Interviewer: The target is acyl carrier protein from Sphingomonas: MDIASRVRIIASREFSRHIDDVQPETKLVTFGIDYIDIACLAIELQDRLGIELSHAELERLEKPTATVADLIGMVERAKVMA

The starting antibody Fv, numbered sequentially along each chain, is: VH: QVQLVQSGAEVKKPGSSVKVSCKASGGTLSNVIVSWVRQAPGQGLEWMGWISTDSGDTNYAQKFQGRVIITADESSNTAYMELNSLKSEDTAVYYCAKSGYPFRSEGGYYYAILLYIWGQGTMVTVSS VL: DIVLTQTPLSLPVSLGDQASISCRSSQSVVHSNGNNYLHWYLQKPGQSPKLLIYKVSNRASGVPDRFSGSGSGTDFTLKISRVEAEDLGVYFCSQHVNSLPVTFGAGTKLELK

This is the structural model for those sequences.
Amino acid sequence: MDIASRVRIIASREFSRHIDDVQPETKLVTFGIDYIDIACLAIELQDRLGIELSHAELERLEKPTATVADLIGMVERAKVMA
Amino acid sequence: QVQLVQSGAEVKKPGSSVKVSCKASGGTLSNVIVSWVRQAPGQGLEWMGWISTDSGDTNYAQKFQGRVIITADESSNTAYMELNSLKSEDTAVYYCAKSGYPFRSEGGYYYAILLYIWGQGTMVTVSS
Amino acid sequence: DIVLTQTPLSLPVSLGDQASISCRSSQSVVHSNGNNYLHWYLQKPGQSPKLLIYKVSNRASGVPDRFSGSGSGTDFTLKISRVEAEDLGVYFCSQHVNSLPVTFGAGTKLELK
């Protein structure tokens, strides 16, 4: 299973949304989430995917324009650094 | 399966110190907040403090300021809580928990503390 | 510090009952972003606490939909639509708003009649 699919599955579970509603172009704000939801998602991503997510990467997700694609990109960059 | 595995139960004399360890297994303590919470027998939960593992910043509840030291060692994937000058009322189960990340905003830092993943607890008994 | 007052402290039930637990805060737990940072934990007998509901009404992963939370500002409620044996234990509300210390309610013990 590729990284994008794994990230979408984890986000689907953490945000309690059907996987079809968690598309790369979907803005994270449409899930009605804030920084605590992002923090919980980051814990799950680090633990399930064996990566480390920097504070700088997580701050990029706070922007109102941030999408699921941005989330996937963050994870892909973290995998390369591992 | 991610777990926080804590060190074993301890029996201590008044005036001594205890250091409880909390190791992540199947997960990481990198770039998180680790909180410590205790529960006296038959009683509720009492927050002691936390550490940000990325910055090393700590925040202690006022009740424990000066007696508690919370540390983390990312290389061993382990956090520690040391409580000094023990008294009988410190008899409790001590829990560690993974919490949310520290977030920055204009003018400083703010923290969201949600105790997301808990350790199994460490019983510390203080008696003469 | 924000004091959280839970009622009742003991809630005897029969399996299949509805259950309702109240948490009242001494100050607003509303963050400047509009969200209420009021959370619920369940401690089953002999276990560590586990996250149940966060930010009033969001169920943690794996929490059944028979659990629901509601409220705002200072008054919050946890409801269980049909109590099952696995739901027995002590329920704690908790809050952390901005830089204030984390506090917990005293707990509500859900137990069989």

All structures and binding effects here are computed, not measured.

The first step changes heavy-chain asparagine 31 to tyrosine and light-chain lysine 55 to tyrosine. What happens?

Designer: Predicted binding is far weaker, and the model cannot place the antibody reliably. Asn31 hydrogen-bonds to the target's Leu53 backbone, while Lys55 forms salt bridges with its Asp34 and Asp37. Losing that positive charge is a plausible cause, though either edit could contribute.

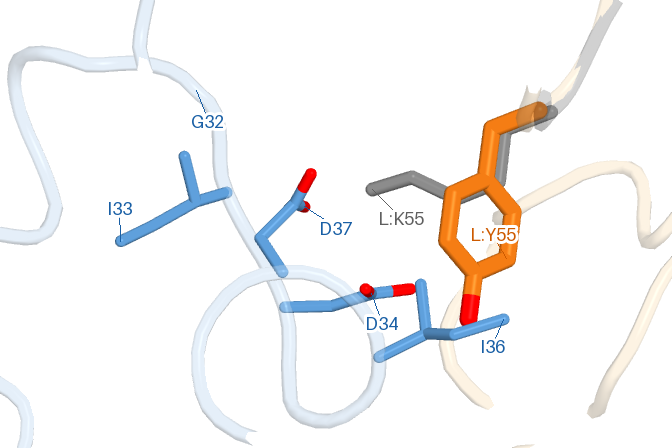
Light-chain lysine 55 to tyrosine, overlaid on the earlier pose near Asp34, Ile36 and Asp37, with the old side chain gray, the new orange and target residues blue. Here and below, any dashes link polar atoms that lie close in one sampled model; the text counts only contacts that most of the models share.

Interviewer: What about heavy-chain tyrosine 110 to phenylalanine with light-chain tyrosine 37 to aspartate?

Designer: The pair is predicted to impair binding, and its pose is uncertain. Both original rings rest against the target's Tyr35, and Tyr37 also hydrogen-bonds to its Asp34. An aspartate there may repel Asp34. The starting design remains the running best.

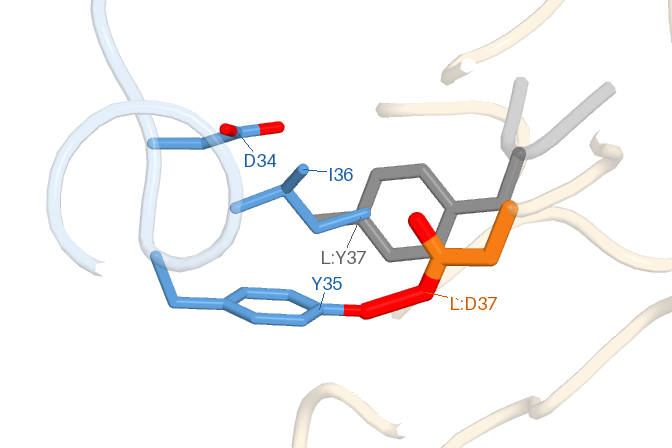
Light-chain tyrosine 37 to aspartate, near the target's Asp34, Tyr35 and Ile36.

Interviewer: And light-chain asparagine 33 to histidine, with tyrosine 54 to arginine on the same chain?

Designer: This is expected to be a much stronger binder, and becomes the running best. At framework position 54, tyrosine hydrogen-bonds to the target's Asp37. Arginine instead forms salt bridges with Asp37 and Glu14, hydrogen-bonds to the Glu14 backbone and lies against Cys40. His33 gives up a hydrogen bond to the target's Asp34 and only brushes Tyr35. A long, positive side chain between acids is the likelier explanation, though the edits are not separated.

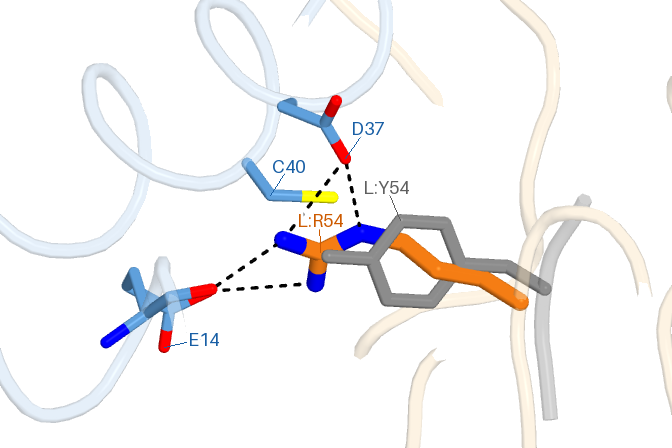
Light-chain tyrosine 54 to arginine, with the target's Glu14, Asp37 and Cys40.

Interviewer: Next come heavy-chain tyrosine 101 to glutamine and arginine 104 to glutamate, both in CDR-H3.

Designer: Predicted binding is stronger, so both join the running best. Tyr101 sits against the target's Ala39, Ala42 and Leu58 and hydrogen-bonds to the Leu53 backbone, whereas glutamine only grazes Ala39 and His55. Position 104 also loosens its contact with the target's His55, which heavy-chain Phe103 now meets. These mostly lighter contacts do not explain the gain.

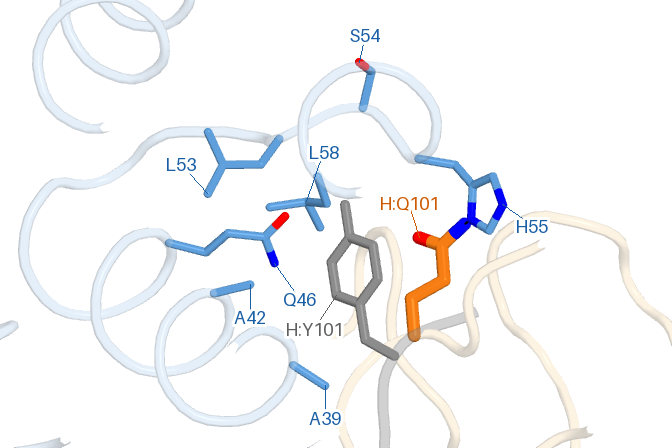
Heavy-chain tyrosine 101 to glutamine, near the target's Ala39, Ala42, Leu53, His55 and Leu58.

Interviewer: How do heavy-chain threonine 28 to valine and leucine 114 to phenylalanine fare?

Designer: They are predicted to impair binding severely, leaving no trustworthy pose. Thr28, in CDR-H1, touches the target's Gln46 and makes a backbone hydrogen bond with Asp47. Leu114 rests on the target's Ile36. A rigid ring may fit poorly there, or Thr28's hydroxyl may matter.

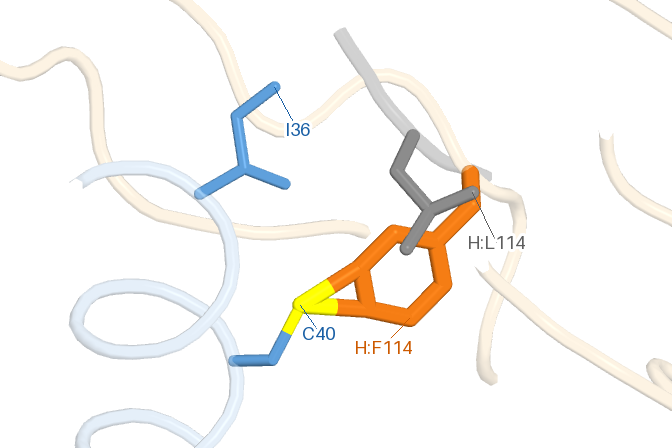
Heavy-chain leucine 114 to phenylalanine, beside the target's Ile36 and Cys40.

Interviewer: Suppose heavy-chain leucine 114 goes to valine, and glutamate 104 to tyrosine.

Designer: By the model, that is less likely to bind. Val114 still meets the target's Ile36, and Tyr104, like glutamate, skims His55 and Glu59. Neighbouring contacts shuffle, with heavy-chain Tyr109 replacing Phe103 against His55, but no clear cause emerges. Leucine may simply fit Ile36 better than a shorter or bulkier residue.

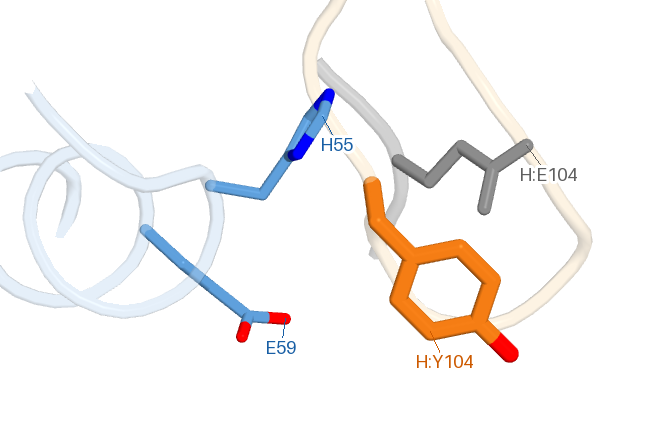
Heavy-chain glutamate 104 to tyrosine, near the target's His55 and Glu59.

Interviewer: What of heavy-chain tyrosine 110 to glutamate, plus light-chain serine 99 to glycine?

Designer: Predicted binding is essentially unchanged, and neither is kept. Glu110 settles against the target's Tyr35, which tyrosine only grazes in the running best. Light-chain position 99 has no lasting target contact either way. Position 110 apparently does not need a ring.

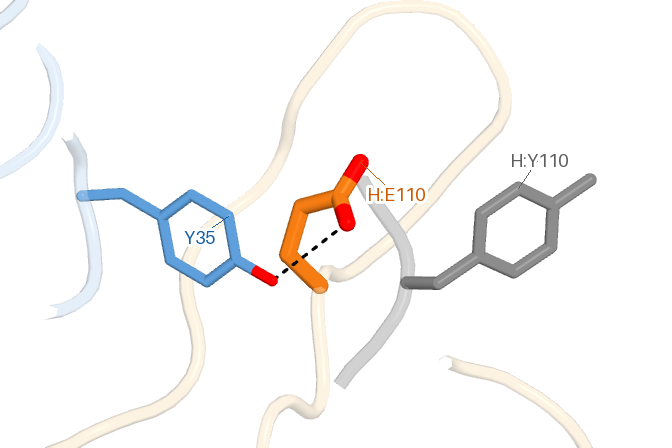
Heavy-chain tyrosine 110 to glutamate, beside the target's Tyr35.

Interviewer: Now take heavy-chain serine 99 to asparagine, glycine 100 to glutamate and tyrosine 109 to phenylalanine.

Designer: The result is expected to be a far weaker binder. Ser99 and Gly100 hardly reach the target. Their replacements press on its Ile43, and Glu100 also meets Ala39 and hydrogen-bonds to Gln46. Position 109 stays clear. Meanwhile, heavy-chain Val2 and Thr28 lose the target's Asp47, and Thr28 loses Gln46. The added bulk may push that edge of the antibody away.

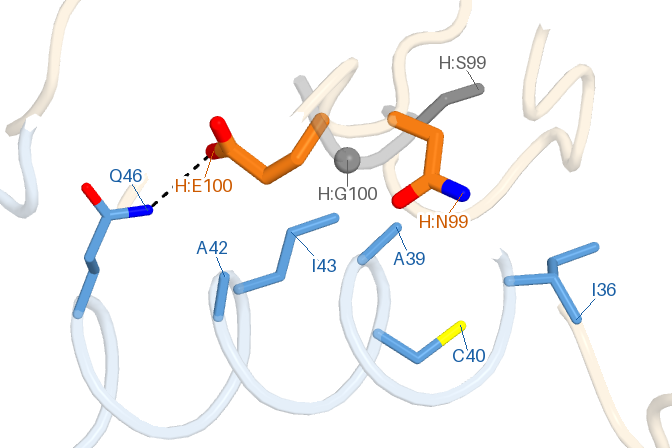
Heavy-chain serine 99 to asparagine and glycine 100 to glutamate, near the target's Ala39, Ile43 and Gln46.

Interviewer: And light-chain arginine 59 to lysine with serine 61 to proline, in CDR-L2?

Designer: Predicted binding stays about level, so the running best stands. Either positive residue at 59 just brushes the target's Ser16. Proline sits more closely against its Arg13 than serine does, without evident benefit.

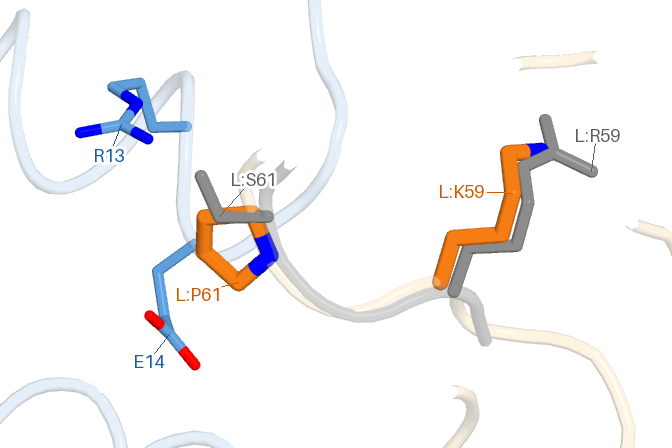
Light-chain arginine 59 to lysine and serine 61 to proline, near the target's Arg13 and Glu14.

Interviewer: What follows from heavy-chain alanine 112 to tryptophan and light-chain serine 61 to tyrosine?

Designer: The model makes this much less likely to bind. Trp112 extends alanine's contact with the target's Ile36 to Tyr35 and Ala39. Tyr61 goes beyond Arg13 to reach Ile10, Glu44 and Arg48, hydrogen-bonding to the last. Yet heavy-chain Thr28 and Ser30 lose their backbone hydrogen bonds with the target's Asp47 and Gln46. The large rings may tilt the antibody, trading established contacts for new ones.

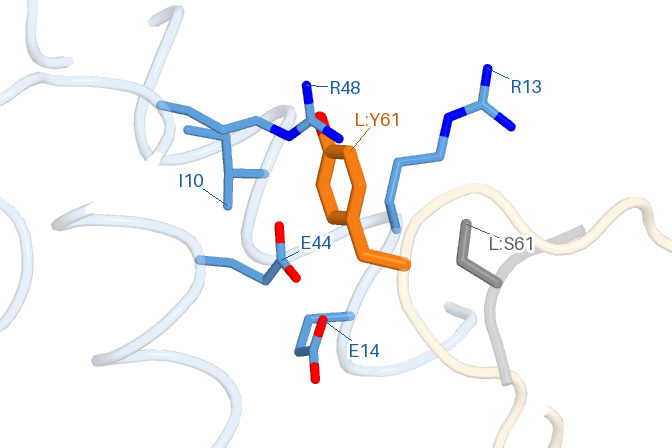
Light-chain serine 61 to tyrosine, with the target's Ile10, Arg13, Glu44 and Arg48.

Interviewer: Consider heavy-chain proline 102 to serine and glutamate 104 to lysine, with light-chain lysine 55 to tyrosine.

Designer: Predicted binding is much weaker, with no dependable placement. Pro102 makes a backbone hydrogen bond with the target's His55 and may stiffen its own loop, while Glu104 makes little contact. Tyr55 again removes the charge that pairs with the target's Asp34 and Asp37. Both variants carrying it fare badly, which casts suspicion on it without isolating it.

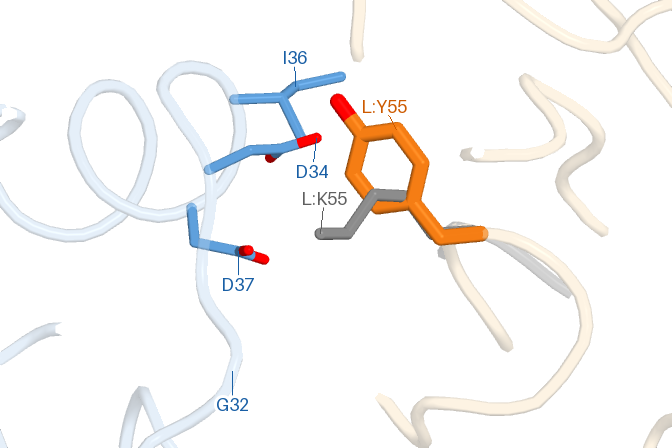
Light-chain lysine 55 to tyrosine, overlaid on the earlier pose near the target's Asp34, Ile36 and Asp37.

Interviewer: How about heavy-chain serine 30 to lysine and tyrosine 109 to leucine, plus light-chain tyrosine 37 to phenylalanine?

Designer: Together they are predicted to impair binding. Lys30 keeps the backbone hydrogen bond with the target's Gln46 and trades serine's hydrogen bond to Glu52 for a salt bridge. Leu109 makes a faint new contact with His55. Phe37 lies against the target's Tyr35 and Ile36 but cannot hydrogen-bond to Asp34. As with aspartate at 37, the missing tyrosine hydroxyl may be the cost.

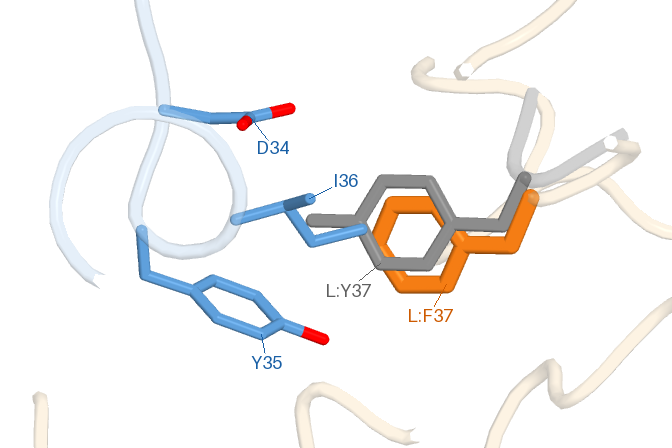
Light-chain tyrosine 37 to phenylalanine, beside the target's Asp34, Tyr35 and Ile36.

Interviewer: Then heavy-chain glycine 27 to threonine and tyrosine 116 to serine, with light-chain serine 61 to phenylalanine?

Designer: A far weaker binder is expected, and its position is unresolved. Gly27 and Ser61 only skim the target's Asp47 and Arg13, respectively. Tyr116, however, hydrogen-bonds to its Glu14 and Glu44 and lies across Cys40 and Ile43. Serine is too short to do all that, making it the main suspect.

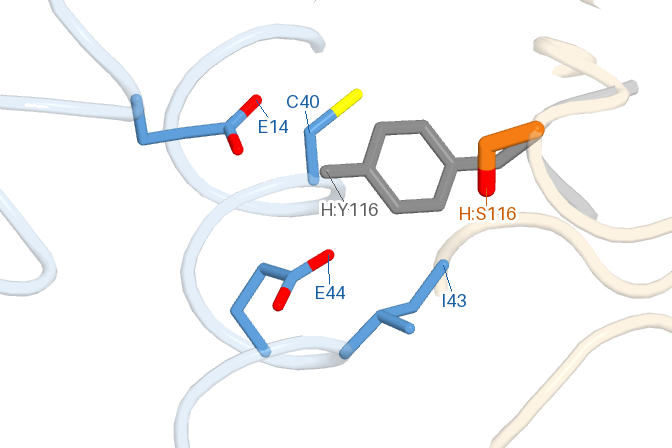
Heavy-chain tyrosine 116 to serine, overlaid on the earlier pose near the target's Glu14, Cys40, Ile43 and Glu44.

Interviewer: What do heavy-chain valine 32 to asparagine and tyrosine 109 to arginine do?

Designer: They make binding much less likely, by the model. Asn32 loses valine's slight contact with the target's Gln46, and Arg109, like tyrosine, finds no steady partner. Heavy-chain Thr28 and Ser30 again lose their hold on the target's Gln46 and Asp47. The effect looks indirect, perhaps because Val32 helps shape CDR-H1.

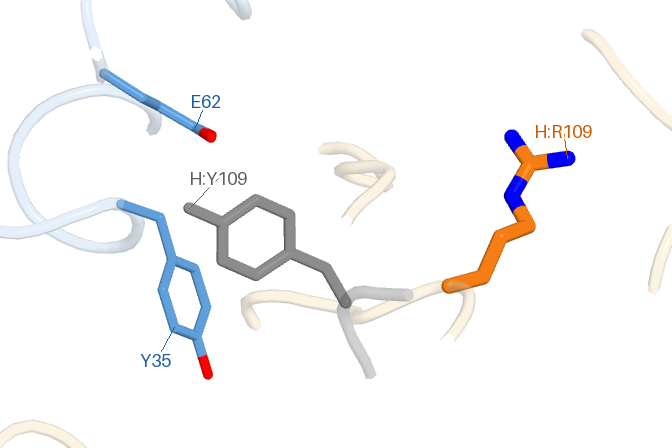
Heavy-chain tyrosine 109 to arginine, with the target's Tyr35 and Glu62.

Interviewer: And heavy-chain serine 105 to arginine and tyrosine 110 to glutamate, with light-chain histidine 33 to asparagine?

Designer: This step is predicted to improve binding, and becomes the running best. Ser105 has no regular partner, but arginine forms a salt bridge with the target's Glu62. Glu110 rests on Tyr35, and the restored Asn33 exchanges contact with Tyr35 for its hydrogen bond to Asp34. Heavy-chain Gln101 gains hydrogen bonds to the target's Leu53 and His55 backbones, while heavy-chain Pro102 and Phe103 release His55. Glu110 appeared in a neutral step earlier, so Arg105 and Asn33 are likelier contributors.

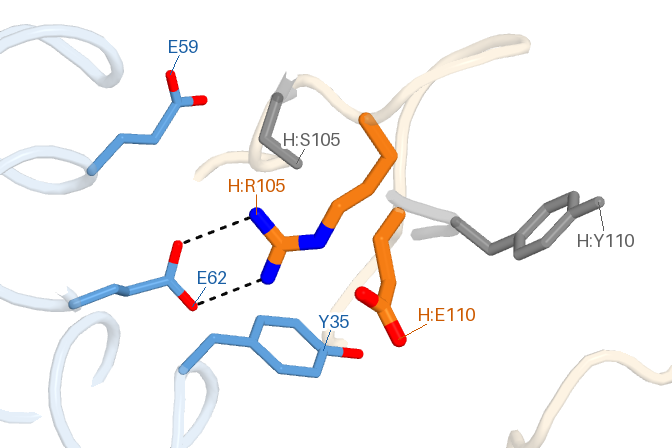
Heavy-chain serine 105 to arginine and tyrosine 110 to glutamate, near the target's Tyr35, Glu59 and Glu62.

Interviewer: Which design is best overall?

Designer: That last one, with a confidently modelled interface and far stronger predicted binding than the start. It carries light-chain Arg54 and heavy-chain Gln101, Glu104, Arg105 and Glu110: VH: QVQLVQSGAEVKKPGSSVKVSCKASGGTLSNVIVSWVRQAPGQGLEWMGWISTDSGDTNYAQKFQGRVIITADESSNTAYMELNSLKSEDTAVYYCAKSGQPFEREGGYEYAILLYIWGQGTMVTVSS VL: DIVLTQTPLSLPVSLGDQASISCRSSQSVVHSNGNNYLHWYLQKPGQSPKLLIRKVSNRASGVPDRFSGSGSGTDFTLKISRVEAEDLGVYFCSQHVNSLPVTFGAGTKLELK

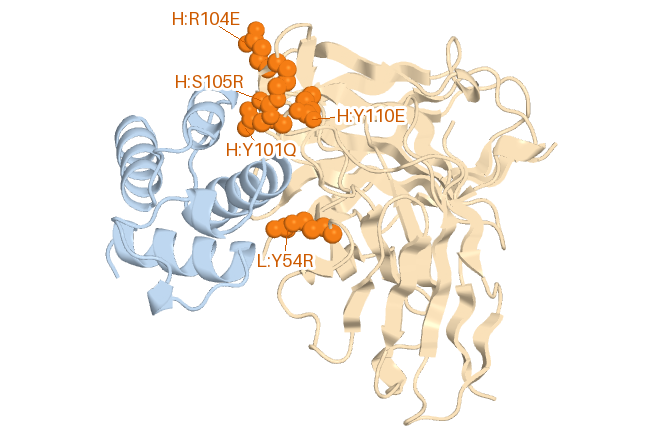
The final complex, with the target pale blue, the binder pale orange and side chains differing from the start as orange spheres.

Interviewer: So what does this target want?

Designer: The predictions favor positive side chains that reach its acids: light-chain Arg54 at Glu14 and Asp37, light-chain Lys55 at Asp34 and Asp37, heavy-chain Lys98 at Asp47 and heavy-chain Arg105 at Glu62. They favor tyrosines that combine packing with hydrogen bonding, at light-chain 37 and heavy-chain 116. Light-chain Asn33 and Asn35 add polar contacts to the target's Asp34, while heavy-chain Phe103 and Leu114 cover its hydrophobic surface around Ile38, Leu58 and Ile36.

Most edits come in groups, so individual roles remain inferences. Still, the predictions argue against stripping charge or hydrogen bonds from around the target's Asp34, shortening heavy-chain Tyr116, or adding bulk at heavy-chain 99, 100 and 112. They also disfavor loosening the hold of heavy-chain Thr28 and Ser30 on the target's Gln46 and Asp47, even in exchange for more contact elsewhere.